The starting design is a nanobody that lies across a zinc finger CGNR domain-containing protein from Actinomycetes, touching it with all three CDR loops.

Target sequence: MTSAGMVLRSHTGVEYRFDPGALCLELLVTGGPGPYRRYEVLHAPDDLVAWAERSRLTPTPRLRVTAEHVAAARRFRDALLRVVHAPTPDGADLEVVNAAARRPALAPVIGPGGAKAWAGEPDGEQLLATVARDAVELLTGAFAHRVRTCSAADCRLVYVDTSRPGSRRWCSMEHCGNRHKVRAARARRTEGG

Starting nanobody: EVQLVESGGGLVQPGGSLRLSCAASGFTSNKGAMSWVRQAPGKGLEWVADIILYDGETYYVDSVKGRFTISRDNAKKSLYLQMNSLRAEDTAVYYCARYEPVGFPFDFTEHRGQGTLVTVSS

Predicted starting complex, target first:
């Protein structure tokens, strides 16, 4: 089976795996406010369906999604991004997250053969409520202080550092981490000359 | 061939209004977003407003909320920026831009026009 996380593609076309560590943080890769709008991938209902298929949700829910669900998902994602970047989050942004979390979420059930399934005909509002509850759990839980942005200057991916030392600095060692180590090693060698 | 051509810039007094237009051609999809971005003298590019082409949802930088309105006409494939209550700080070259993501996520193709100058001065 594949490793955890999502396959991303750098601006140079190189694919790499990124595991943000939480369902709600997986939504942050889809765009954001202001300069992040150029990366927007949530335009139409099928885009939110495609995101859910790539997410850690198991099994993939068969979603009914409207344009209003997508607009709500964009606004929630933008608010969550501002919350995780702010030392003191804005109350209005927190209310966007909390309001979404109060709505009915995806309901897990035991399906045929004992396999997990989702009850009823789930929709984009239930998807968003599920994502928002994950955000509340993350930001009020033991790893809240470890939600971080990648240290590379040109990378803005958000992840939760669940590593034992708590010292993860980059979205991926195979991408941003290795670039930093090569630059730092070069700088140390030239100081001895 | 994709083209974006801005027009409607000019000199206006503080408190005045202007309407910018962007004629877009060579696009065959209603997916994506279109934006107005601006560059003040000696400054970098600043995002101003977006519209999501599929559903018409709009977004604004805080400094222009309530004063600027982004809109478009799907039939004419035109983008507009209505600018009211203009301030000296709004002086900039305004660019119409379209961003098309080329993968999930973070890579995009940018199409941007040549810009139109807006000067707000007494």
């Amino acid at each position: 089976m594949t490793s955890a996380g999502m396959v991303l593609r750098s601006h140079t076309g190189v694919e790499y795996r990124f595991d943000p560590g939480a369902l709600c943080l997986e939504l942050l890769v889809t765009g954001g406010p202001g300069p992040y709008r150029r990366y927007e991938v949530l335009h139409a209902p099928d885009d939110l369906v495609a995101w859910a298929e790539r997410s850690r949700l198991t099994p993939t829910p068969r979603l009914r999604v409207t344009a209003e669900h997508v607009a709500a998902a964009r606004r929630f994602r933008d608010a969550l991004l501002r919350v995780v970047h702010a030392p003191t989050p804005d109350g209005a942004d927190l209310e966007v997250v909390n309001a979404a979390a109060r709505r009915p979420a995806l309901a897990p059930v035991i399906g045929p053969g004992g396999a997990k399934a989702w009850a009823g005909e789930p929709d984009g509002e239930q998807l968003l409520a599920t994502v928002a509850r994950d955000a509340v759990e993350l930001l009020t839980g033991a790893f809240a202080h470890r939600v971080r942005t990648c240290s590379a200057a040109d990378c803005r991916l958000v992840y939760v550092d669940t590593s034992r030392p708590g010292s993860r600095r980059w979205c991926s060692m195979e991408h941003c981490g290795n670039r930093h180590k090569v630059r730092a090693a070069r700088a140390r060698r030239t100081e001895g000359g | 061939e994709v083209q974006l051509v801005e027009s409607g810039g000019g000199l206006v007094q503080p408190g005045g209004s202007l309407r910018l237009s962007c004629a877009a051609s060579g696009f065959t999809s209603n997916k994506g977003a279109m934006s107005w971005v601006r560059q003040a003298p000696g400054k970098g590019l600043e995002w101003v407003a977006d519209i999501i082409l599929y559903d018409g949802e709009t977004y604004y930088v805080d400094s222009v909320k309530g004063r600027f309105t982004i809109s478009r006409d799907n039939a004419k494939k035109s983008l507009y920026l209505q600018m009211n209550s203009l301030r000296a700080e709004d002086t900039a070259v305004y660019y119409c831009a379209r961003y098309e993501p080329v993968g999930f996520p973070f890579d995009f193709t940018e199409h941007r026009g040549q810009g139109t100058l807006v000067t707000v001065s007494s």

Residues are numbered sequentially along each chain, not by an antibody scheme. Every structure and every change in binding described here is computed, not measured.

The nanobody's CDR2 faces an arginine-rich surface. Its Asp50, Asp55 and Glu57 form salt bridges with target Arg37, Arg74 and Arg75, respectively, while its Ile52 and Tyr59 rest among those arginines and its Tyr54 covers target His43 to Pro45. In CDR1, Lys31 pairs with target Asp46 and Asp47. CDR3 supplies mostly aromatic rings and prolines, which meet target Leu8, Val29, Arg38, Tyr39, Val41 and Leu157.

The first variant, A33M + G103E, is predicted to bind far better than the start. Binder Ala33 only grazes target His43, whereas methionine reaches target Arg37, whose long aliphatic stem suits a flexible nonpolar partner. Binder Glu103 gains just faint contacts with target Arg9, Val41 and Arg54. The methionine looks the likelier contributor, but the swaps are not tested separately. Both carry forward in the current lead.

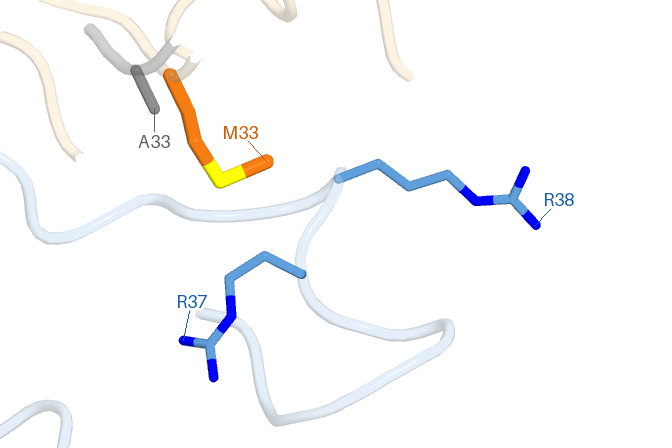
A33M beside target Arg37 and Arg38, with the old side chain gray, the new one orange and target residues blue. Each close-up shows one of several predicted models, with close polar atoms joined by dashes; the text counts only contacts that most of the models share.

With M33S + E103S, predicted binding is reduced. Serine at binder position 33 gives up target Arg37 and only brushes His43, and serine at 103 makes no lasting contact. This fits a need for reach at position 33, although again two swaps share the result. The current lead stays.

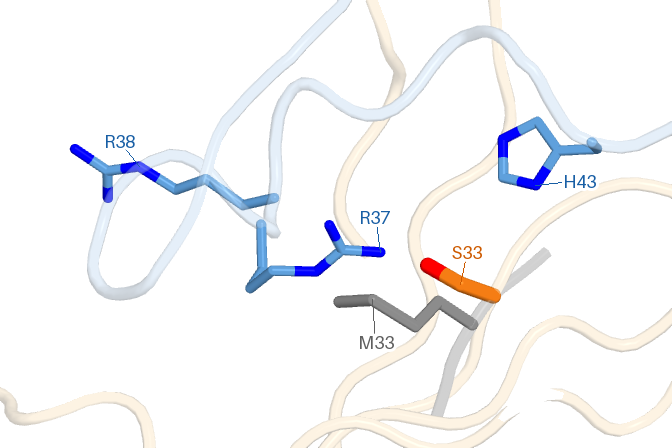
M33S with target Arg37, Arg38 and His43.

I52Q + Y59Q is a far poorer predicted binder. In the current lead, Ile52 leans on target Arg74 and Tyr59 hydrogen-bonds to it. Neither glutamine keeps that contact: the nanobody shifts, and both lie against target Arg37, with Gln52 bonding to its backbone. Flexible amides may be poor substitutes for the firmer surfaces of isoleucine and tyrosine, though either swap could dominate.

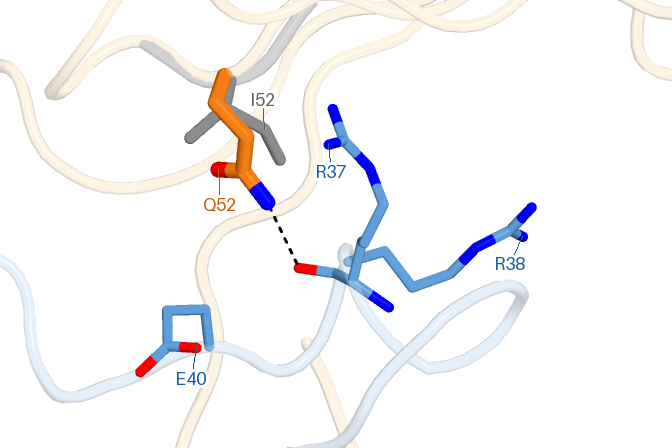
I52Q near target Arg37, Arg38 and Glu40, with the old binder laid onto the new pose.

V102L is predicted to be neutral. Binder Val102 only skims target Tyr39, Glu40 and Val41, and leucine still only skims the latter two. The extra carbon apparently finds nothing to fill, and valine is retained.

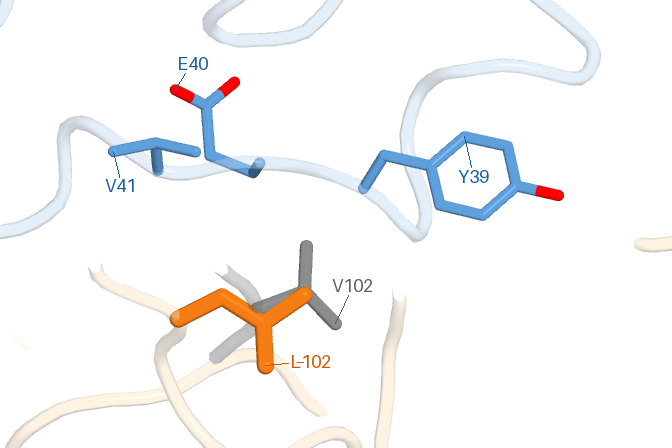
V102L alongside target Tyr39, Glu40 and Val41.

F104N leaves predicted binding essentially unchanged. The binder's phenyl ring lies against target Leu8 and Arg9, while asparagine instead hydrogen-bonds to the backbone of target Val7. The pose shifts, bringing binder Met33 to target Glu40 but taking binder Tyr99 and Phe108 off target Arg38. Gains and losses may cancel, and the swap is not kept.

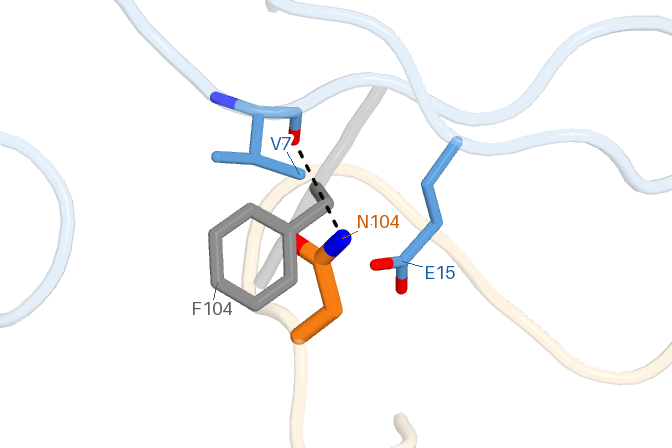
F104N near target Val7 and Glu15, with the old binder laid onto the new pose.

P105F is predicted to improve binding. Binder Pro105 touches target Leu8 and Val29. Phenylalanine keeps both and extends to target Met6, Thr30, Val41, Trp51 and Arg54, apparently filling a largely hydrophobic pocket. Its main chain also hydrogen-bonds to that of target Arg9; replacing proline frees a backbone NH and loosens the local geometry, either of which could allow this. Elsewhere, framework Trp47 of the binder settles against target Gly34, Pro35 and Arg37. This variant becomes the current lead, carrying A33M + G103E + P105F.

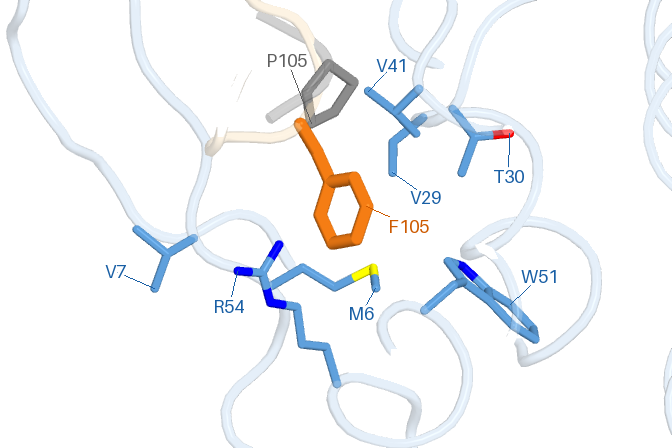
P105F among target Met6, Val29, Thr30, Val41, Trp51 and Arg54, with the old binder laid onto the new pose.

For I52E + D55E, predicted binding is about the same. Binder position 52 leaves target Arg74 to hydrogen-bond with His43, and the longer acid at 55 loses its salt bridge to Arg74. Binder Glu57 picks up that arginine, which may compensate. Neither swap is adopted.

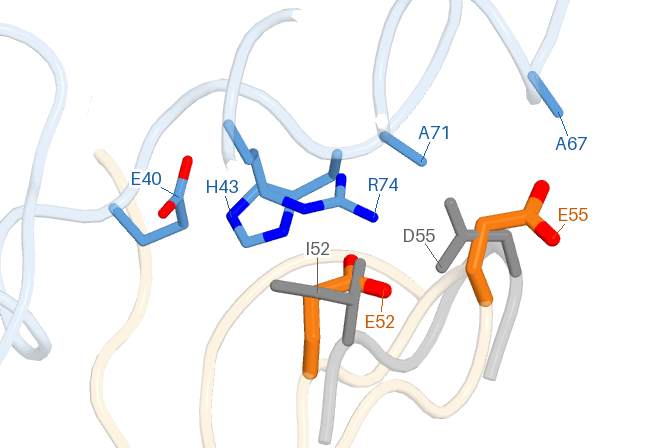
I52E + D55E with target Glu40, His43, Ala67, Ala71 and Arg74.

E103S + F108T is also neutral in the prediction. Binder residue 103 bonds to target Arg54 through its backbone, so serine can do the same job. At binder position 108, threonine loses the ring's contact with target His11 but stays against Arg38 and Tyr39 and adds a hydrogen bond to the Arg38 backbone, plausibly an even trade. The current lead stands.

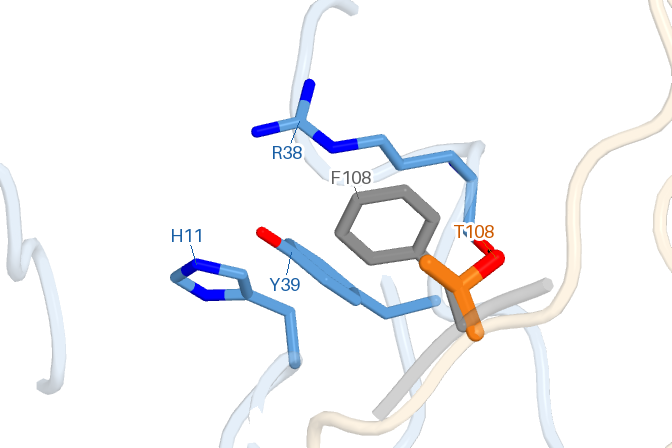
F108T beside target His11, Arg38 and Tyr39.

Y59R + E103L is predicted to impair binding severely. Binder Tyr59 nestles among target Arg37, Arg74 and Arg75, hydrogen-bonding to Arg74. Arginine keeps only Arg37 and brings its own positive charge close to it. Repulsion is a likely cause, but binder Leu103 also loses the backbone bond to target Arg54 and may share the cost.

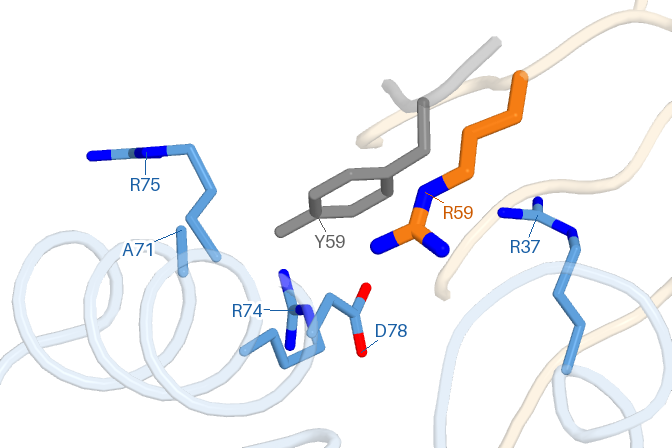
Y59R amid target Arg37, Ala71, Arg74, Arg75 and Asp78.

The variant Y54Q + F106I is predicted to bind worse. Binder Gln54 holds target His43 and Ala44 but loses Pro45, a residue well suited to stacking with an aromatic ring. Binder Ile106 keeps target Leu8 while exchanging Tyr36, Tyr39 and Leu157 for Ser10, Tyr16, His175 and a backbone bond with Arg9. The salt bridge from binder Asp50 to target Arg37 also goes. This variant alone cannot separate the two swaps.

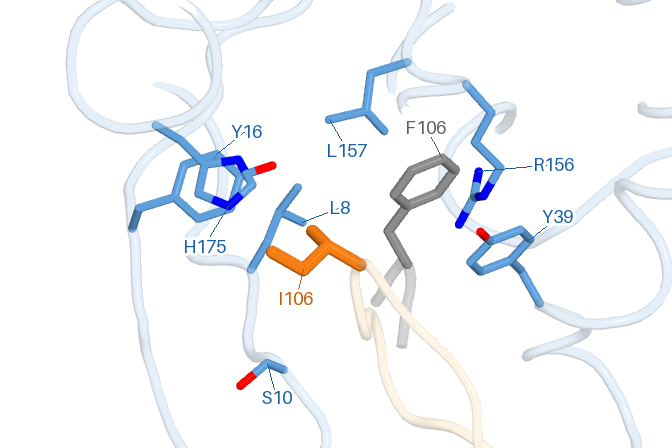
F106I with target Leu8, Ser10, Tyr16, Tyr39, Leu157 and His175.

Y99S is predicted to be deleterious. The ring of binder Tyr99 rests along target Arg38, which serine scarcely reaches. As the only swap, it suggests that covering this arginine matters, and new contacts from binder Lys31 and Tyr54 do not make up the difference.

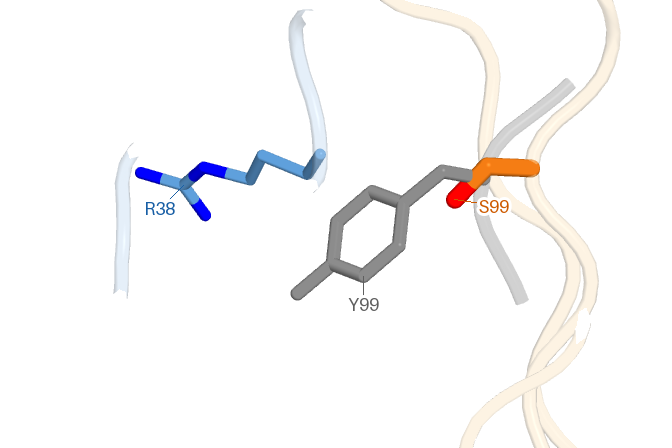
Y99S next to target Arg38.

With F108I + E110R, predicted binding is sharply reduced. Binder Ile108 keeps target Arg38 and Tyr39 but loses His11, without the hydrogen bond that threonine makes. Binder position 110 has no stable target contact before or after, so the contacts do not explain a drop this large. Reversing a charge on a loop that faces an arginine-rich site, or disturbing that loop's shape, might contribute.

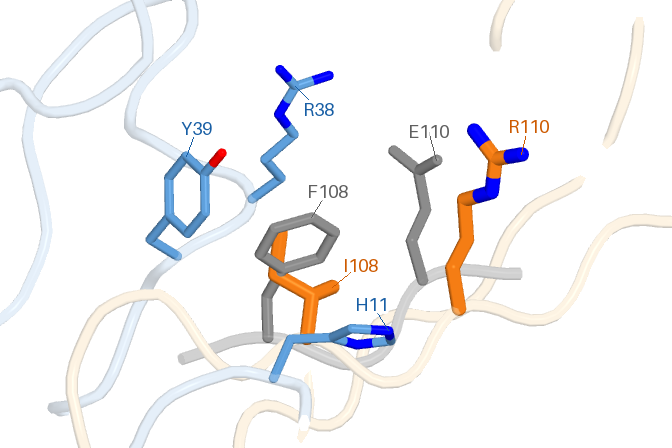
F108I + E110R with target His11, Arg38 and Tyr39.

M33F + D55A makes a much poorer predicted binder. In the current lead, Met33 lies against target Arg37 and Glu40, and Asp55 pairs with target Arg74. The variant cannot be placed reliably on the target, so its contacts are unknown. A rigid ring may not fit where methionine bends, and alanine cannot form a salt bridge, but both explanations are tentative.

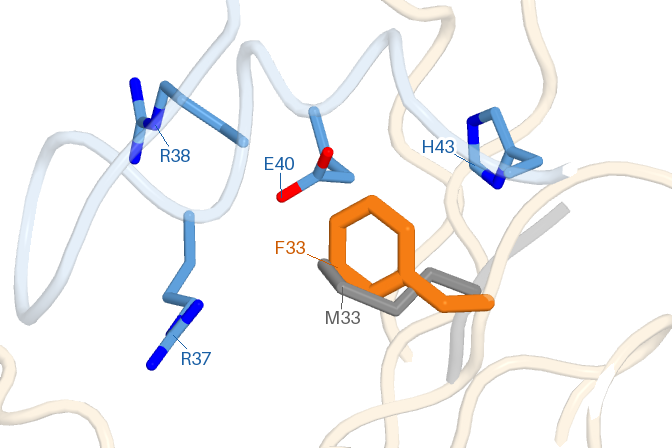
M33F near target Arg37, Arg38, Glu40 and His43, with the variant laid onto the earlier design's pose.

F106I on its own leaves predicted binding roughly unchanged. Of the ring's target partners, Leu8, Tyr36, Tyr39 and Leu157, isoleucine retains only Leu8. Binder Asp50 loses its salt bridge, while binder Glu103 gains one with target Arg54, perhaps offsetting the losses. The earlier drop with Y54Q + F106I therefore probably reflects Y54Q, alone or in combination. The current lead keeps Phe106.

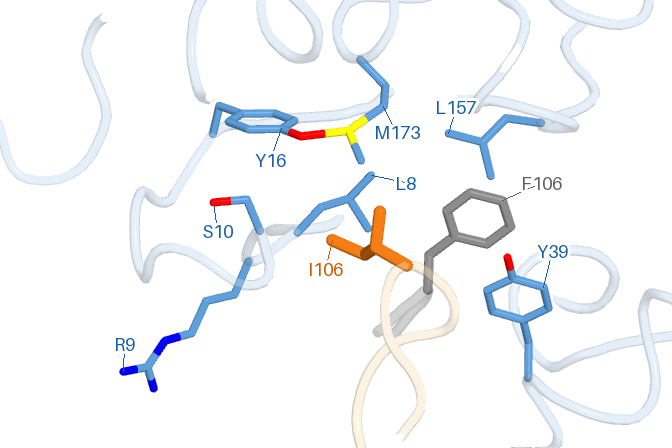
F106I among target Leu8, Arg9, Ser10, Tyr16, Tyr39 and Leu157.

D50E is predicted to be strongly deleterious. Glutamate has the same charge as aspartate and still touches target Arg37, but no longer forms the salt bridge. That bridge also disappears in the neutral F106I variant, so its loss is unlikely to be the whole story. Here binder Glu57 also leaves target Ala71, and binder Thr58 loses its backbone bond to target Arg75, suggesting that the added length unsettles CDR2 more widely.

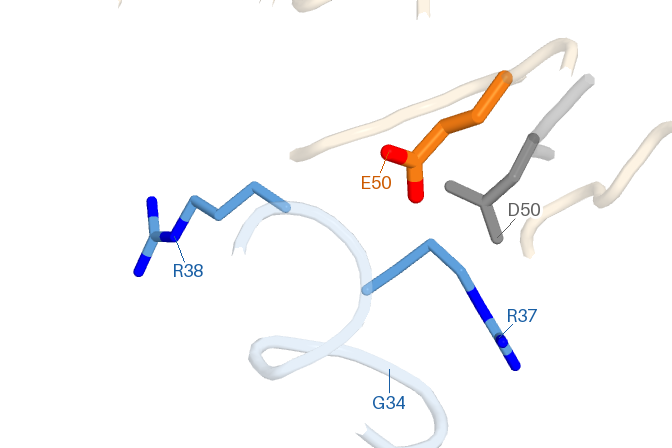
D50E beside target Gly34, Arg37 and Arg38.

F106L + F108S is predicted to bind about as well as the current lead. Binder Leu106 keeps only target Leu157. Binder Ser108 behaves like threonine, losing target His11 but staying against Arg38 and Tyr39 and bonding to the Arg38 backbone. Neither ring seems essential, though the swaps are not carried forward.

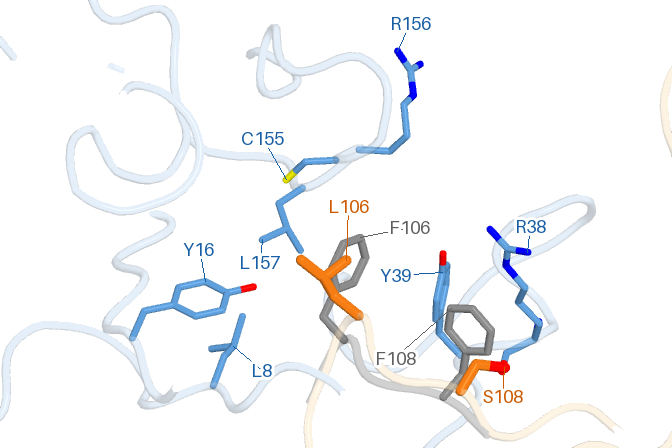
F106L + F108S with target Leu8, Tyr16, Arg38, Tyr39 and Leu157.

The best design overall is A33M + G103E + P105F, which has a confidently modelled interface and is predicted to bind far better than the start.

Final nanobody: EVQLVESGGGLVQPGGSLRLSCAASGFTSNKGMMSWVRQAPGKGLEWVADIILYDGETYYVDSVKGRFTISRDNAKKSLYLQMNSLRAEDTAVYYCARYEPVEFFFDFTEHRGQGTLVTVSS

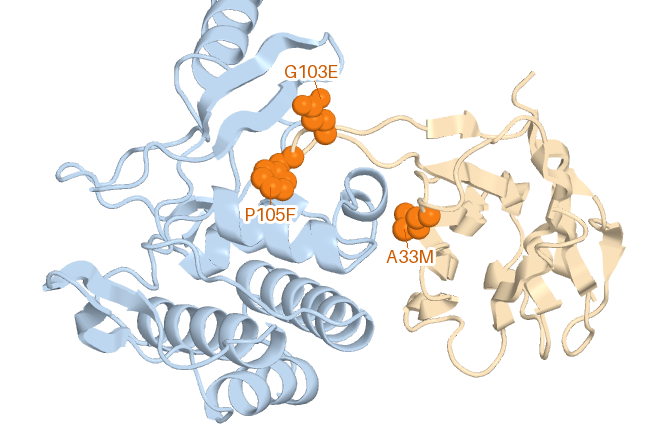
The whole final complex, with the target pale blue, the binder pale orange and side chains that differ from the start as orange spheres.

The predictions favor a binder that serves two surfaces of this target. The hydrophobic pocket around target Leu8, Val29, Val41 and Trp51 prefers a large aromatic side chain at binder position 105, the one gain traced to a single swap. The surface formed by target Arg37, Arg38, Arg74 and Arg75 favors both acids and broad contact from the binder: the short aspartate at 50, tyrosine at 99 and, judging from paired swaps, flexible methionine at 33, tyrosine at 59 and acids around 55 and 57. Binder Tyr54 probably helps by covering target His43 to Pro45.

Binder positions 102, 103, 104, 106 and 108 each tolerate some substitution, with small hydroxyl side chains accepted at 103 and 108. The predictions argue against lengthening binder Asp50 or shrinking Tyr99. With less certainty, because those swaps come in pairs, they also disfavor arginine at 59 or 110, glutamines at 52 and 59, and either a very small or a bulky, rigid side chain at 33.